Biochemist: The target is CDC48 N-terminal subdomain domain-containing protein: MAKKPYKELLGNRIYVNVPKKDESKIIVDENTKEALQREMLKKMSKLKVYDVGDIVKNVKVGDTVLVDPGKLKDAMVIPLSDDKDVLLVSPFDILHVW

The starting antibody Fv, numbered sequentially along each chain, is: VH: EVQLQESGAELMKPGASVKISCKATGYTSTNYYIEWIKQRPGHSLEWIGEIYMGDGKTYYNEKVKGKVTFTADASSNTAYMQLSSLTSEDSAVYYCARSVQTIQYWGQGTTLTVSS VL: DIELTQSPATLSVTPGDSVSLSCRASQSILFFLHWYQQKSHESPRLLIKYVKVLMSGIPSRFSGSGSGTDFTLSINSVETEDFGVYFCQQGYSFPLTFGGGTKLDIK

Predicted structure:
């Protein structure tokens, strides 16, 4: 059951999660800087869809997507709560669903 | 509102060990990290590492390997940092801070003085 | 380690001036750049997360910009309460690192 701090995302808009700096599946005890940097790059290539606007058709909540890397640098971060941030992306900028 | 309370100032001799506590209030979840940050006078902030309160997993900055140990008591929302084999280089203010995605809420700092 | 270089080290201004503080990363950190303010004898306070997202309670005279390696904190019309030290911090990869700080002083 997903509780959103807003009623409904509108239009041709998609929210994807901002990757956490550390996940339970990442081997933290390896202690290699290269491994940790590569993990962030992998996370940025597999972003999970948090919500979709009411007219979005080919992407749904829970999908894992590849967003155009050139658009991610300038992506708008939306703070939904103290503990939750998302990226606002356009469906046009999604290259494929994994 | 989230608040972090650190243990009080410490005056220690070289070679000793010290344990600093950080108690979080204002949240009931353990789904957060406690970050530990060192600040020597006139220096910038130095990240020591973190502990996940949900399962106690730790990550340490390589520069403090063997010096620092983090532990946690999830039932009391309290994290601990132990510094061993103290030297004058360990004299600093030590902050704990809470993060889920960003480092947001900071404790008041614990001043550690190591004097020969 | 990702090095963050802040400039200038000290900036002396009169209240009412507008200022820009620079933070440059040794490699791309995308938008994982955060800004903190530390006043004398206080803990750091998060001002801006993810380059340009103002935290609740932070005056709108503060703004952030940049991406990749070059980032700027801007203060439009500095007030007396703004004096202190400003740090940037990257959250892109471990170890997390802070810049050396920019001290904002009254002239």
């Amino acid at each position: 059951m997903a509780k959103k701090p807003y009623k409904e995302l509108l239009g041709n808009r998609i929210y994807v999660n901002v990757p956490k700096k550390d996940e339970s599946k990442i081997i933290v005890d390896e202690n290699t800087k290269e491994a940790l940097q590569r993990e962030m790059l992998k996370k940025m290539s597999k972003l999970k869809v948090y919500d979709v606007g009411d007219i979005v058709k080919n992407v749904k909540v829970g999908d894992t997507v590849l967003v155009d890397p050139g658009k991610l640098k300038d992506a708008m971060v939306i703070p939904l709560s103290d503990d939750k941030d998302v990226l606002l992306v356009s469906p046009f900028d999604i290259l494929h669903v994994w | 509102e989230v608040q972090l309370q650190e243990s009080g100032a410490e005056l220690m001799k070289p070679g000793a060990s010290v344990k600093i506590s950080c108690k979080a209030t204002g949240y009931t979840s353990t789904n957060y990290y406690i970050e530990w940050i060192k600040q020597r006078p006139g220096h910038s902030l130095e990240w020591i590492g973190e502990i996940y309160m949900g399962d106690g997993k730790t990550y340490y900055n390589e520069k403090v390997k063997g010096k620092v140990t983090f532990t946690a008591d999830a039932s009391s929302n309290t994290a601990y940092m132990q510094l061993s084999s103290l030297t004058s280089e360990d004299s600093a203010v030590y902050y704990c801070a809470r993060s889920v995605q960003t480092i947001q809420y900071w404790g008041q700092g614990t001043t550690l003085t190591v004097s020969s | 380690d990702i090095e963050l270089t802040q400039s200038p080290a000290t900036l002396s201004v009169t209240p009412g001036d507008s200022v820009s503080l620079s933070c440059r990363a040794s490699q791309s950190i995308l938008f994982f750049l955060h800004w903190y303010q530390q006043k004398s004898h206080e803990s750091p306070r998060l001002l801006i997360k993810y380059v340009k997202v103002l935290m609740s309670g932070i005056p709108s005279r503060f703004s952030g910009s940049g991406s990749g390696t070059d980032f700027t904190l801007s203060i439009n019309s500095v007030e007396t309460e703004d004096f202190g030290v400003y740090f940037c911090q990257q959250g892109y990869s471990f170890p997390l690192t802070f810049g050396g700080g920019t001290k904002l002083d009254i002239k």

Structural biologist: All structures and binding outcomes here are computed, not measured.

Biochemist: The first trial changes heavy-chain Tyr59 to Leu and Ser99 to Ala, and light-chain Tyr50 to Leu. Respectively, they touch target Val28 and Leu36; Lys21, faintly; and Val18, Val77 and Asp85.

Structural biologist: Predicted binding is reduced. The leucines lose target Val28 and Val18, perhaps lacking the rings' reach.

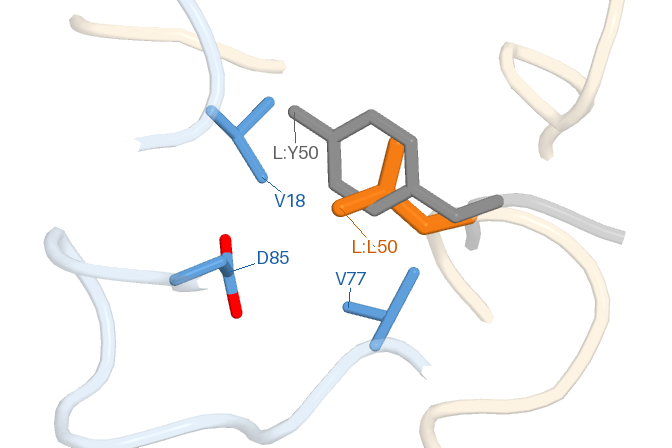
Light-chain Tyr50 to Leu near target Val18, Val77 and Asp85, with the old side chain gray, the new orange and the target blue. Throughout, dashed lines are the polar contacts of just the one model drawn; the discussion ignores those that don't recur across predictions.

Biochemist: Back on the starting design, what about heavy-chain Gln101 to Phe, with light-chain Phe32 to Leu and Ser93 to Lys? Gln101, in CDR-H3, hydrogen-bonds to the target backbone at Val18 and Asp85; Phe32 contacts Val18, Met40 and Met44; Ser93 grazes Gln37.

Structural biologist: A large predicted loss, with no reliable pose. Phenylalanine's side chain cannot make those hydrogen bonds, which may contribute.

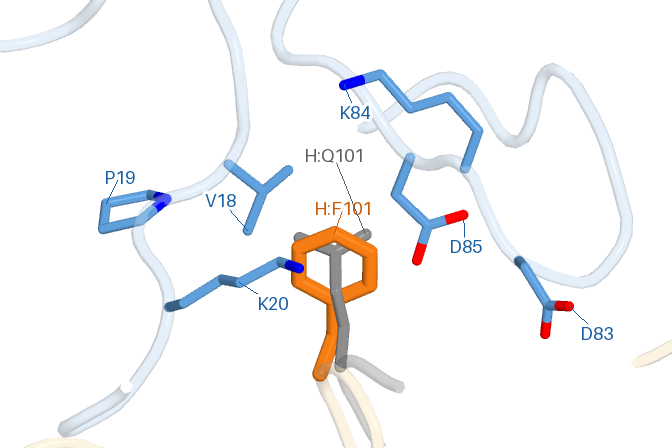
Heavy-chain Gln101 to Phe near target Val18, Lys84 and Asp85.

Biochemist: Next come heavy-chain Tyr33 to Gln, beside target Asp22, light-chain Tyr50 to Arg, and light-chain Tyr92 to Pro, beside target Met40.

Structural biologist: Predicted binding is greatly reduced, and the placement is uncertain. Arginine may suit the target's valines poorly, and proline could distort CDR-L3.

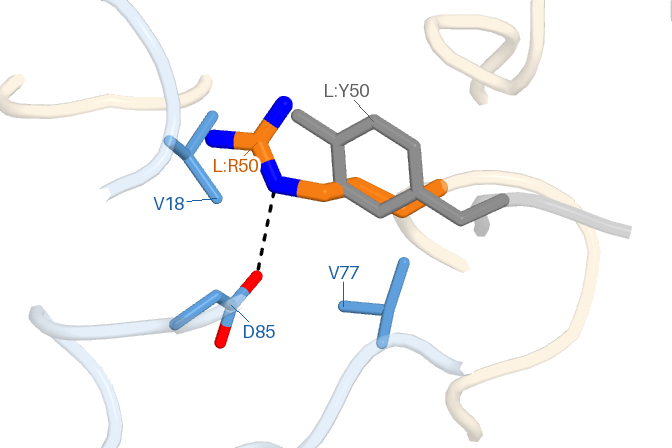
Light-chain Tyr50 to Arg near target Val18, Val77 and Asp85.

Biochemist: And heavy-chain Tyr59 to Phe, with light-chain Gly91 to Arg and Leu96 to Phe? Both CDR-L3 residues border target Lys21.

Structural biologist: A predicted loss. The pose shifts, Phe59 leaves target Val28 and Leu36, and Arg91 probably repels Lys21.

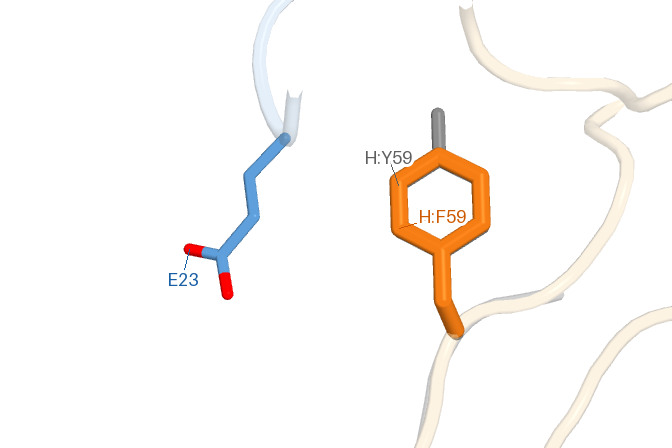
Heavy-chain Tyr59 to Phe near target Glu23, with the old binder laid onto the new pose.

Biochemist: What about heavy-chain Gln101 to Glu with light-chain Phe31 to Leu? That CDR-L1 ring covers target Met44, Leu72, Val77 and Leu87.

Structural biologist: Predicted binding is improved, making this the best design so far. Glu101 keeps the backbone bond to target Asp85 and gains a salt bridge with Lys84, plausibly outweighing Asp85's nearby negative charge. Leu31 rests on target Lys73 and Ala75.

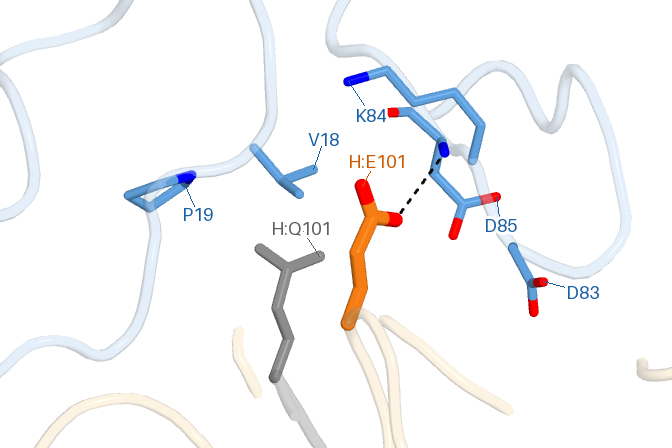
Heavy-chain Gln101 to Glu near target Val18, Lys84 and Asp85.

Biochemist: From there, take light-chain Tyr50 to Ile, in CDR-L2, and Phe94 to Trp, in CDR-L3. Tyr50 retains its partners; Phe94 leans on target Lys21.

Structural biologist: The predicted loss is large, with no dependable pose. Isoleucine may underfill its site, or tryptophan overcrowd its own.

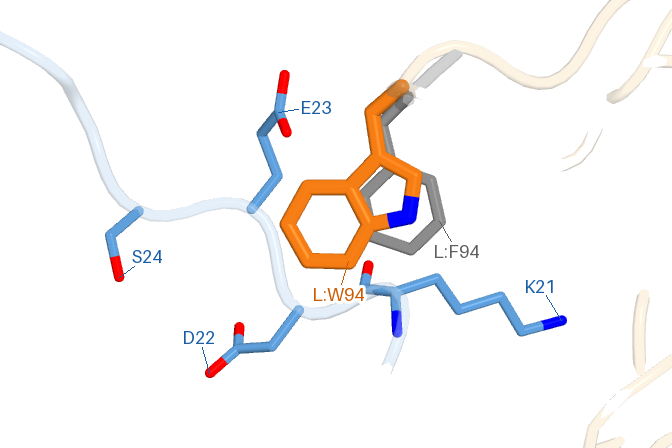
Light-chain Phe94 to Trp near target Lys21 to Ser24, laid onto the earlier pose.

Biochemist: How about light-chain Leu31 to Ile and Val53 to Ile? The first touches target Lys73 and Ala75, the second Val77 and Pro79.

Structural biologist: Predicted binding is sharply reduced. Ile31 only brushes the target and Ile53 loses Val77, suggesting shape matters as well as hydrophobicity.

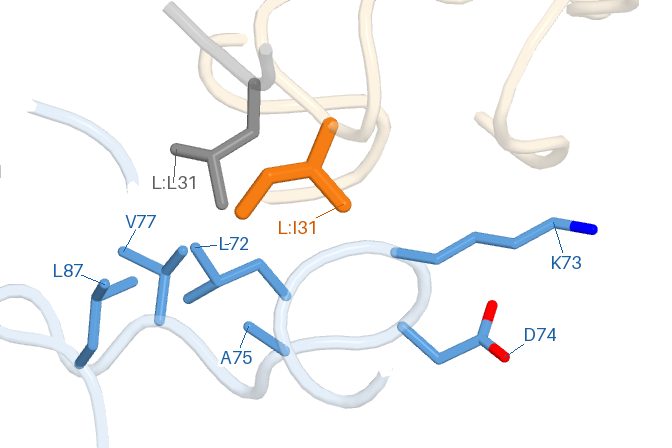
Light-chain Leu31 to Ile near target Lys73, Ala75 and Val77.

Biochemist: Now light-chain Phe32 to Gln and Tyr92 to Glu. Phe32 meets target Pro19 and Met44; Tyr92 meets Met40 and Met44.

Structural biologist: A large predicted loss, without a convincing pose. Polar groups probably suit these oily helix methionines poorly.

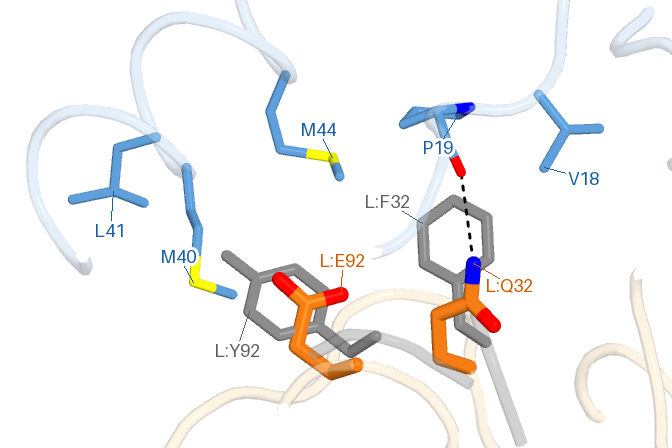
Light-chain Phe32 to Gln and Tyr92 to Glu near target Pro19, Met40 and Met44.

Biochemist: What of heavy-chain Tyr52 to Asp, with light-chain Phe32 to Leu and Phe94 to Leu? Tyr52 has no steady contact; the rings touch target Pro19 and Met44, and Lys21, respectively.

Structural biologist: A predicted gain, and it carries forward. Asp52 stays clear of the target and Leu32 keeps Pro19. Leu94 adds target Glu23, and light-chain positions 92 and 94 both form backbone hydrogen bonds with Asp22. Smaller side chains may let that target loop approach.

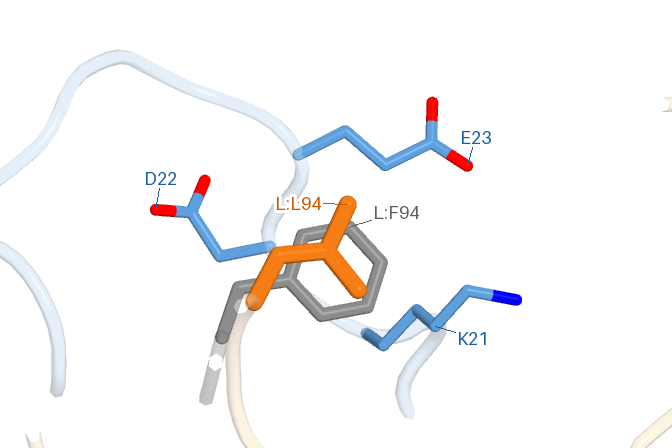
Light-chain Phe94 to Leu near target Lys21, Asp22 and Glu23.

Biochemist: Next are heavy-chain Glu35 to Asp and Glu101 to Met, with light-chain Leu30 to Ile. Glu35 grazes target Lys21, Glu101 holds Lys84 and Asp85, and Leu30 contacts Leu41, Leu72 and Lys73.

Structural biologist: Predicted binding is much reduced, and no pose is trustworthy. Methionine cannot form the salt bridge, one possible cause.

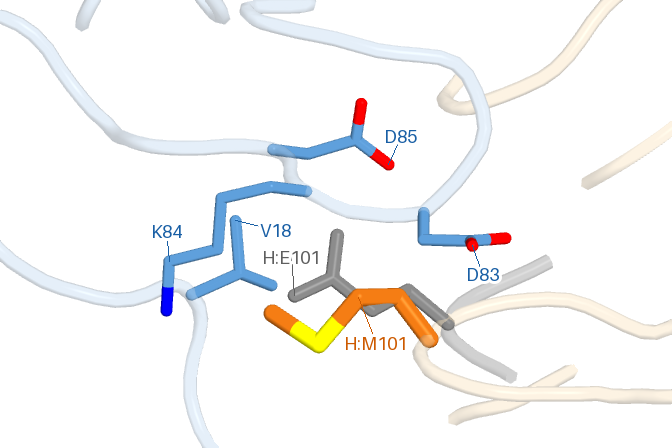
Heavy-chain Glu101 to Met near target Lys84 and Asp85.

Biochemist: And heavy-chain Val100 to Arg with light-chain Val53 to Ile? These valines touch target Asp83 and Val77, respectively.

Structural biologist: The predicted loss is large. Arg100 hardly reaches Asp83 despite its opposite charge, and Ile53 keeps Val77. The contacts don't explain so steep a drop.

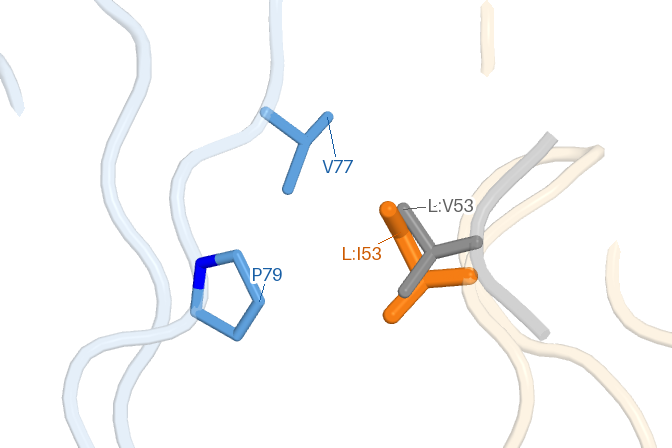
Light-chain Val53 to Ile near target Val77 and Pro79.

Biochemist: What about light-chain Leu31 to Ala and Tyr50 to Leu? Leu31 now skims the target around Ala75 and Leu87; Tyr50 still spans Val18, Val77 and Asp85.

Structural biologist: Predicted binding is heavily reduced, with no settled pose. Shrinking both may leave the patch around target Val77 uncovered.

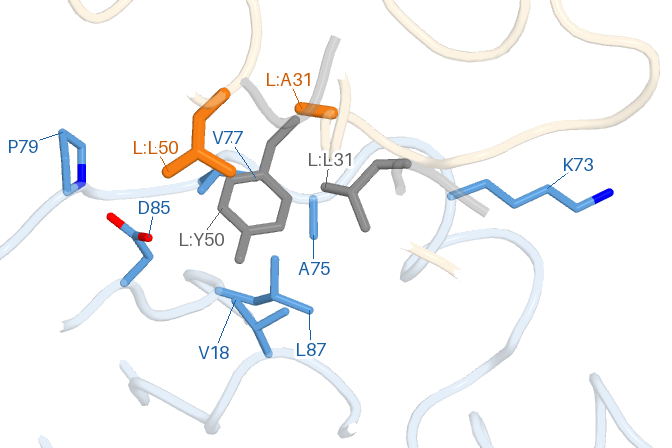
Light-chain Leu31 to Ala and Tyr50 to Leu near target Val18, Val77 and Leu87.

Biochemist: Then heavy-chain Tyr33 to Leu and light-chain Tyr92 to Phe? Tyr33 hydrogen-bonds to target Glu23; Tyr92 contacts Asp22, Met40 and Met44.

Structural biologist: Predicted binding is improved, so this becomes the best design so far. Leu33 merely grazes target Lys21. Phe92 keeps its contacts and adds Leu41, perhaps fitting the oily helix better without a hydroxyl.

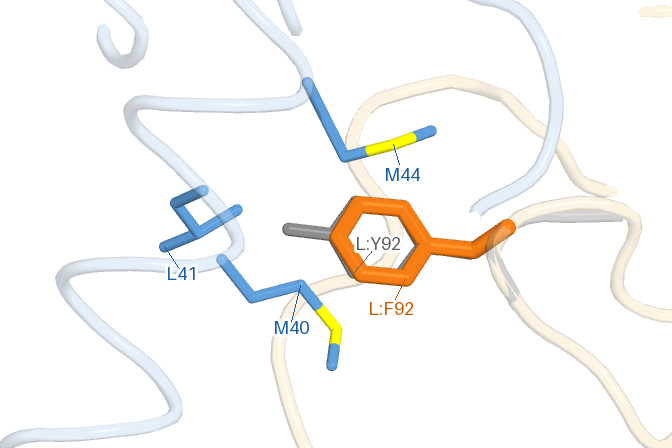
Light-chain Tyr92 to Phe near target Met40, Leu41 and Met44.

Biochemist: Suppose light-chain Phe92 goes back to Tyr, while light-chain Ser28, grazing target Leu41, changes to Thr?

Structural biologist: Predicted binding is essentially unchanged, and neither change is kept. Tyr92 loses Leu41 while Thr28 settles against it. Either threonine compensates or the hydroxyl matters little.

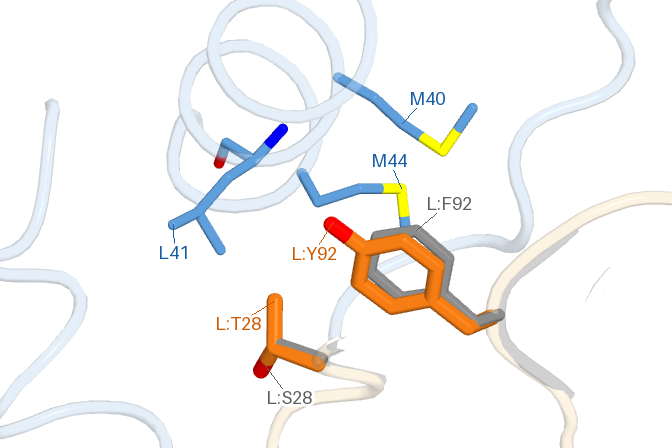
Light-chain Phe92 to Tyr and Ser28 to Thr near target Met40, Leu41 and Met44.

Biochemist: Now light-chain Leu30 to Asp and Leu94 to Arg. Leu30 touches target Leu41, Pro69 and Lys73; Leu94 lies along Lys21 to Glu23.

Structural biologist: A large predicted loss, leaving the pose uncertain. Aspartate would put charge in a largely nonpolar site, and arginine could repel Lys21.

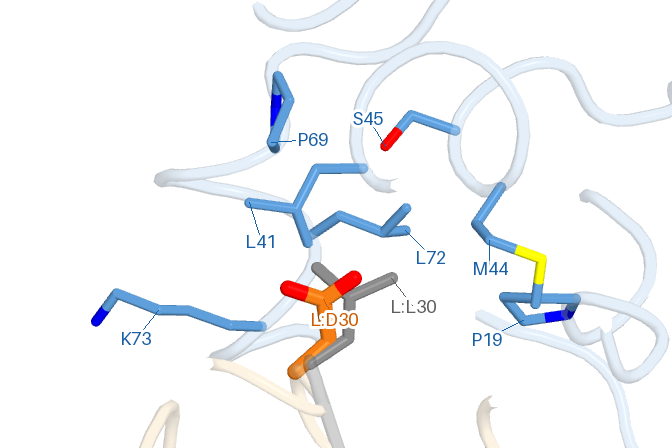
Light-chain Leu30 to Asp near target Leu41, Pro69 and Lys73, laid onto the earlier pose.

Biochemist: How do light-chain Leu32 to Met, on target Pro19, and Leu94 to Val, along that same loop, fare?

Structural biologist: Predicted binding is about unchanged; the leucines stay. Both replacements preserve their contacts, so these sites seem to tolerate similar nonpolar residues.

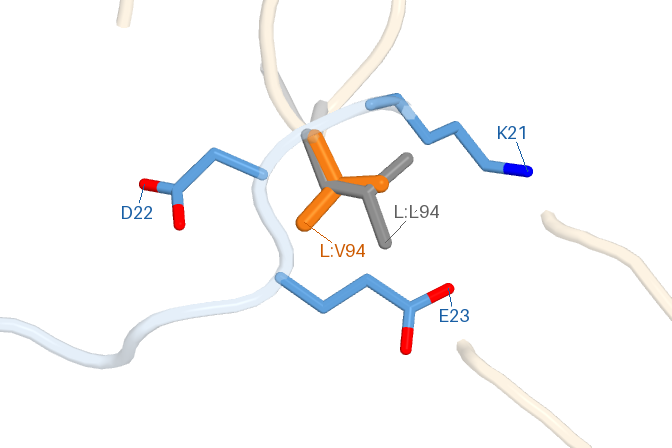
Light-chain Leu94 to Val near target Lys21, Asp22 and Glu23.

Biochemist: What about heavy-chain Gln104 to Leu, which hydrogen-bonds to target Asp82 as glutamine, with light-chain Leu30 to Asn at the Leu41 site?

Structural biologist: Predicted binding is reduced. Leu104 touches Asp82 without bonding, and Asn30 keeps only target Lys73. Each probably mismatches its site's polarity.

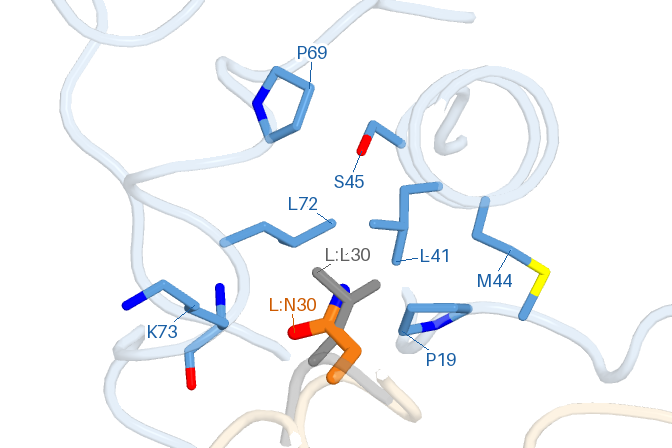
Light-chain Leu30 to Asn near target Leu41, Pro69 and Lys73.

Biochemist: And heavy-chain Tyr27 to Glu, with light-chain Leu30 to Ile and Pro95 to Leu? Only Leu30 has steady target contacts.

Structural biologist: The predicted loss is large. Ile30 trades target Leu41 and Pro69 for Leu72. The other two still lack steady contacts but might disturb their own loops.

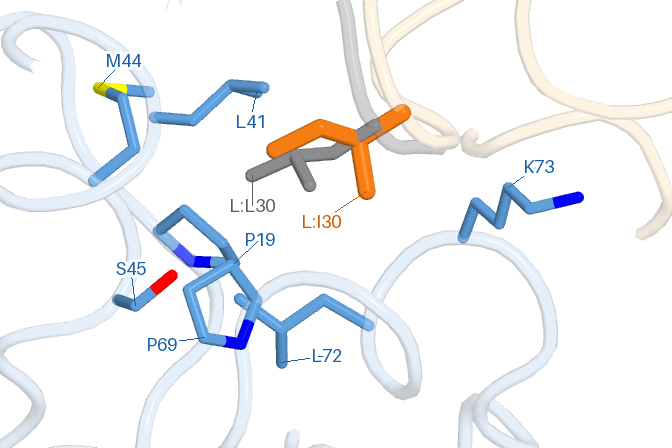
Light-chain Leu30 to Ile near target Leu41, Pro69 and Leu72.

Biochemist: Which design is best overall?

Structural biologist: The one with heavy-chain Leu33, Asp52 and Glu101, and light-chain Leu31, Leu32, Phe92 and Leu94. Its modelled interface is confident, and predicted binding is greatly improved over the start: VH: EVQLQESGAELMKPGASVKISCKATGYTSTNYLIEWIKQRPGHSLEWIGEIDMGDGKTYYNEKVKGKVTFTADASSNTAYMQLSSLTSEDSAVYYCARSVETIQYWGQGTTLTVSS VL: DIELTQSPATLSVTPGDSVSLSCRASQSILLLLHWYQQKSHESPRLLIKYVKVLMSGIPSRFSGSGSGTDFTLSINSVETEDFGVYFCQQGFSLPLTFGGGTKLDIK

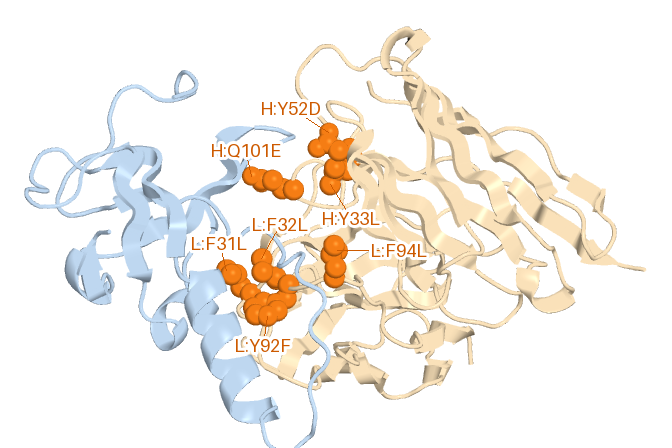
The final complex, target pale blue and binder pale orange, with changed side chains as orange spheres.

Biochemist: So what does this target want?

Structural biologist: The predictions favor nonpolar light-chain residues on its helices: Leu30 at target Leu41 and Pro69, and a Phe92 or Tyr92 ring at Met40 and Met44. Light-chain Tyr50 and Val53 cover target Val77, with Leu31 on Leu87. Midsized nonpolar residues at light-chain 32 and 94 suit the loop from target Pro19 to Glu23.

The charged patch favors polar partners: heavy-chain Glu101 by target Lys84 and the Asp85 backbone, heavy-chain Arg98 at Asp83, heavy-chain Gln104 and Tyr105 at Asp82, and light-chain Lys49 at Asp85.

The predictions argue against replacing light-chain Leu30, Tyr50 or Val53, putting charge on the oily helix face, placing arginine beside target Lys21, or making heavy-chain 101 nonpolar. Every trial combines changes, so each single preference remains an inference.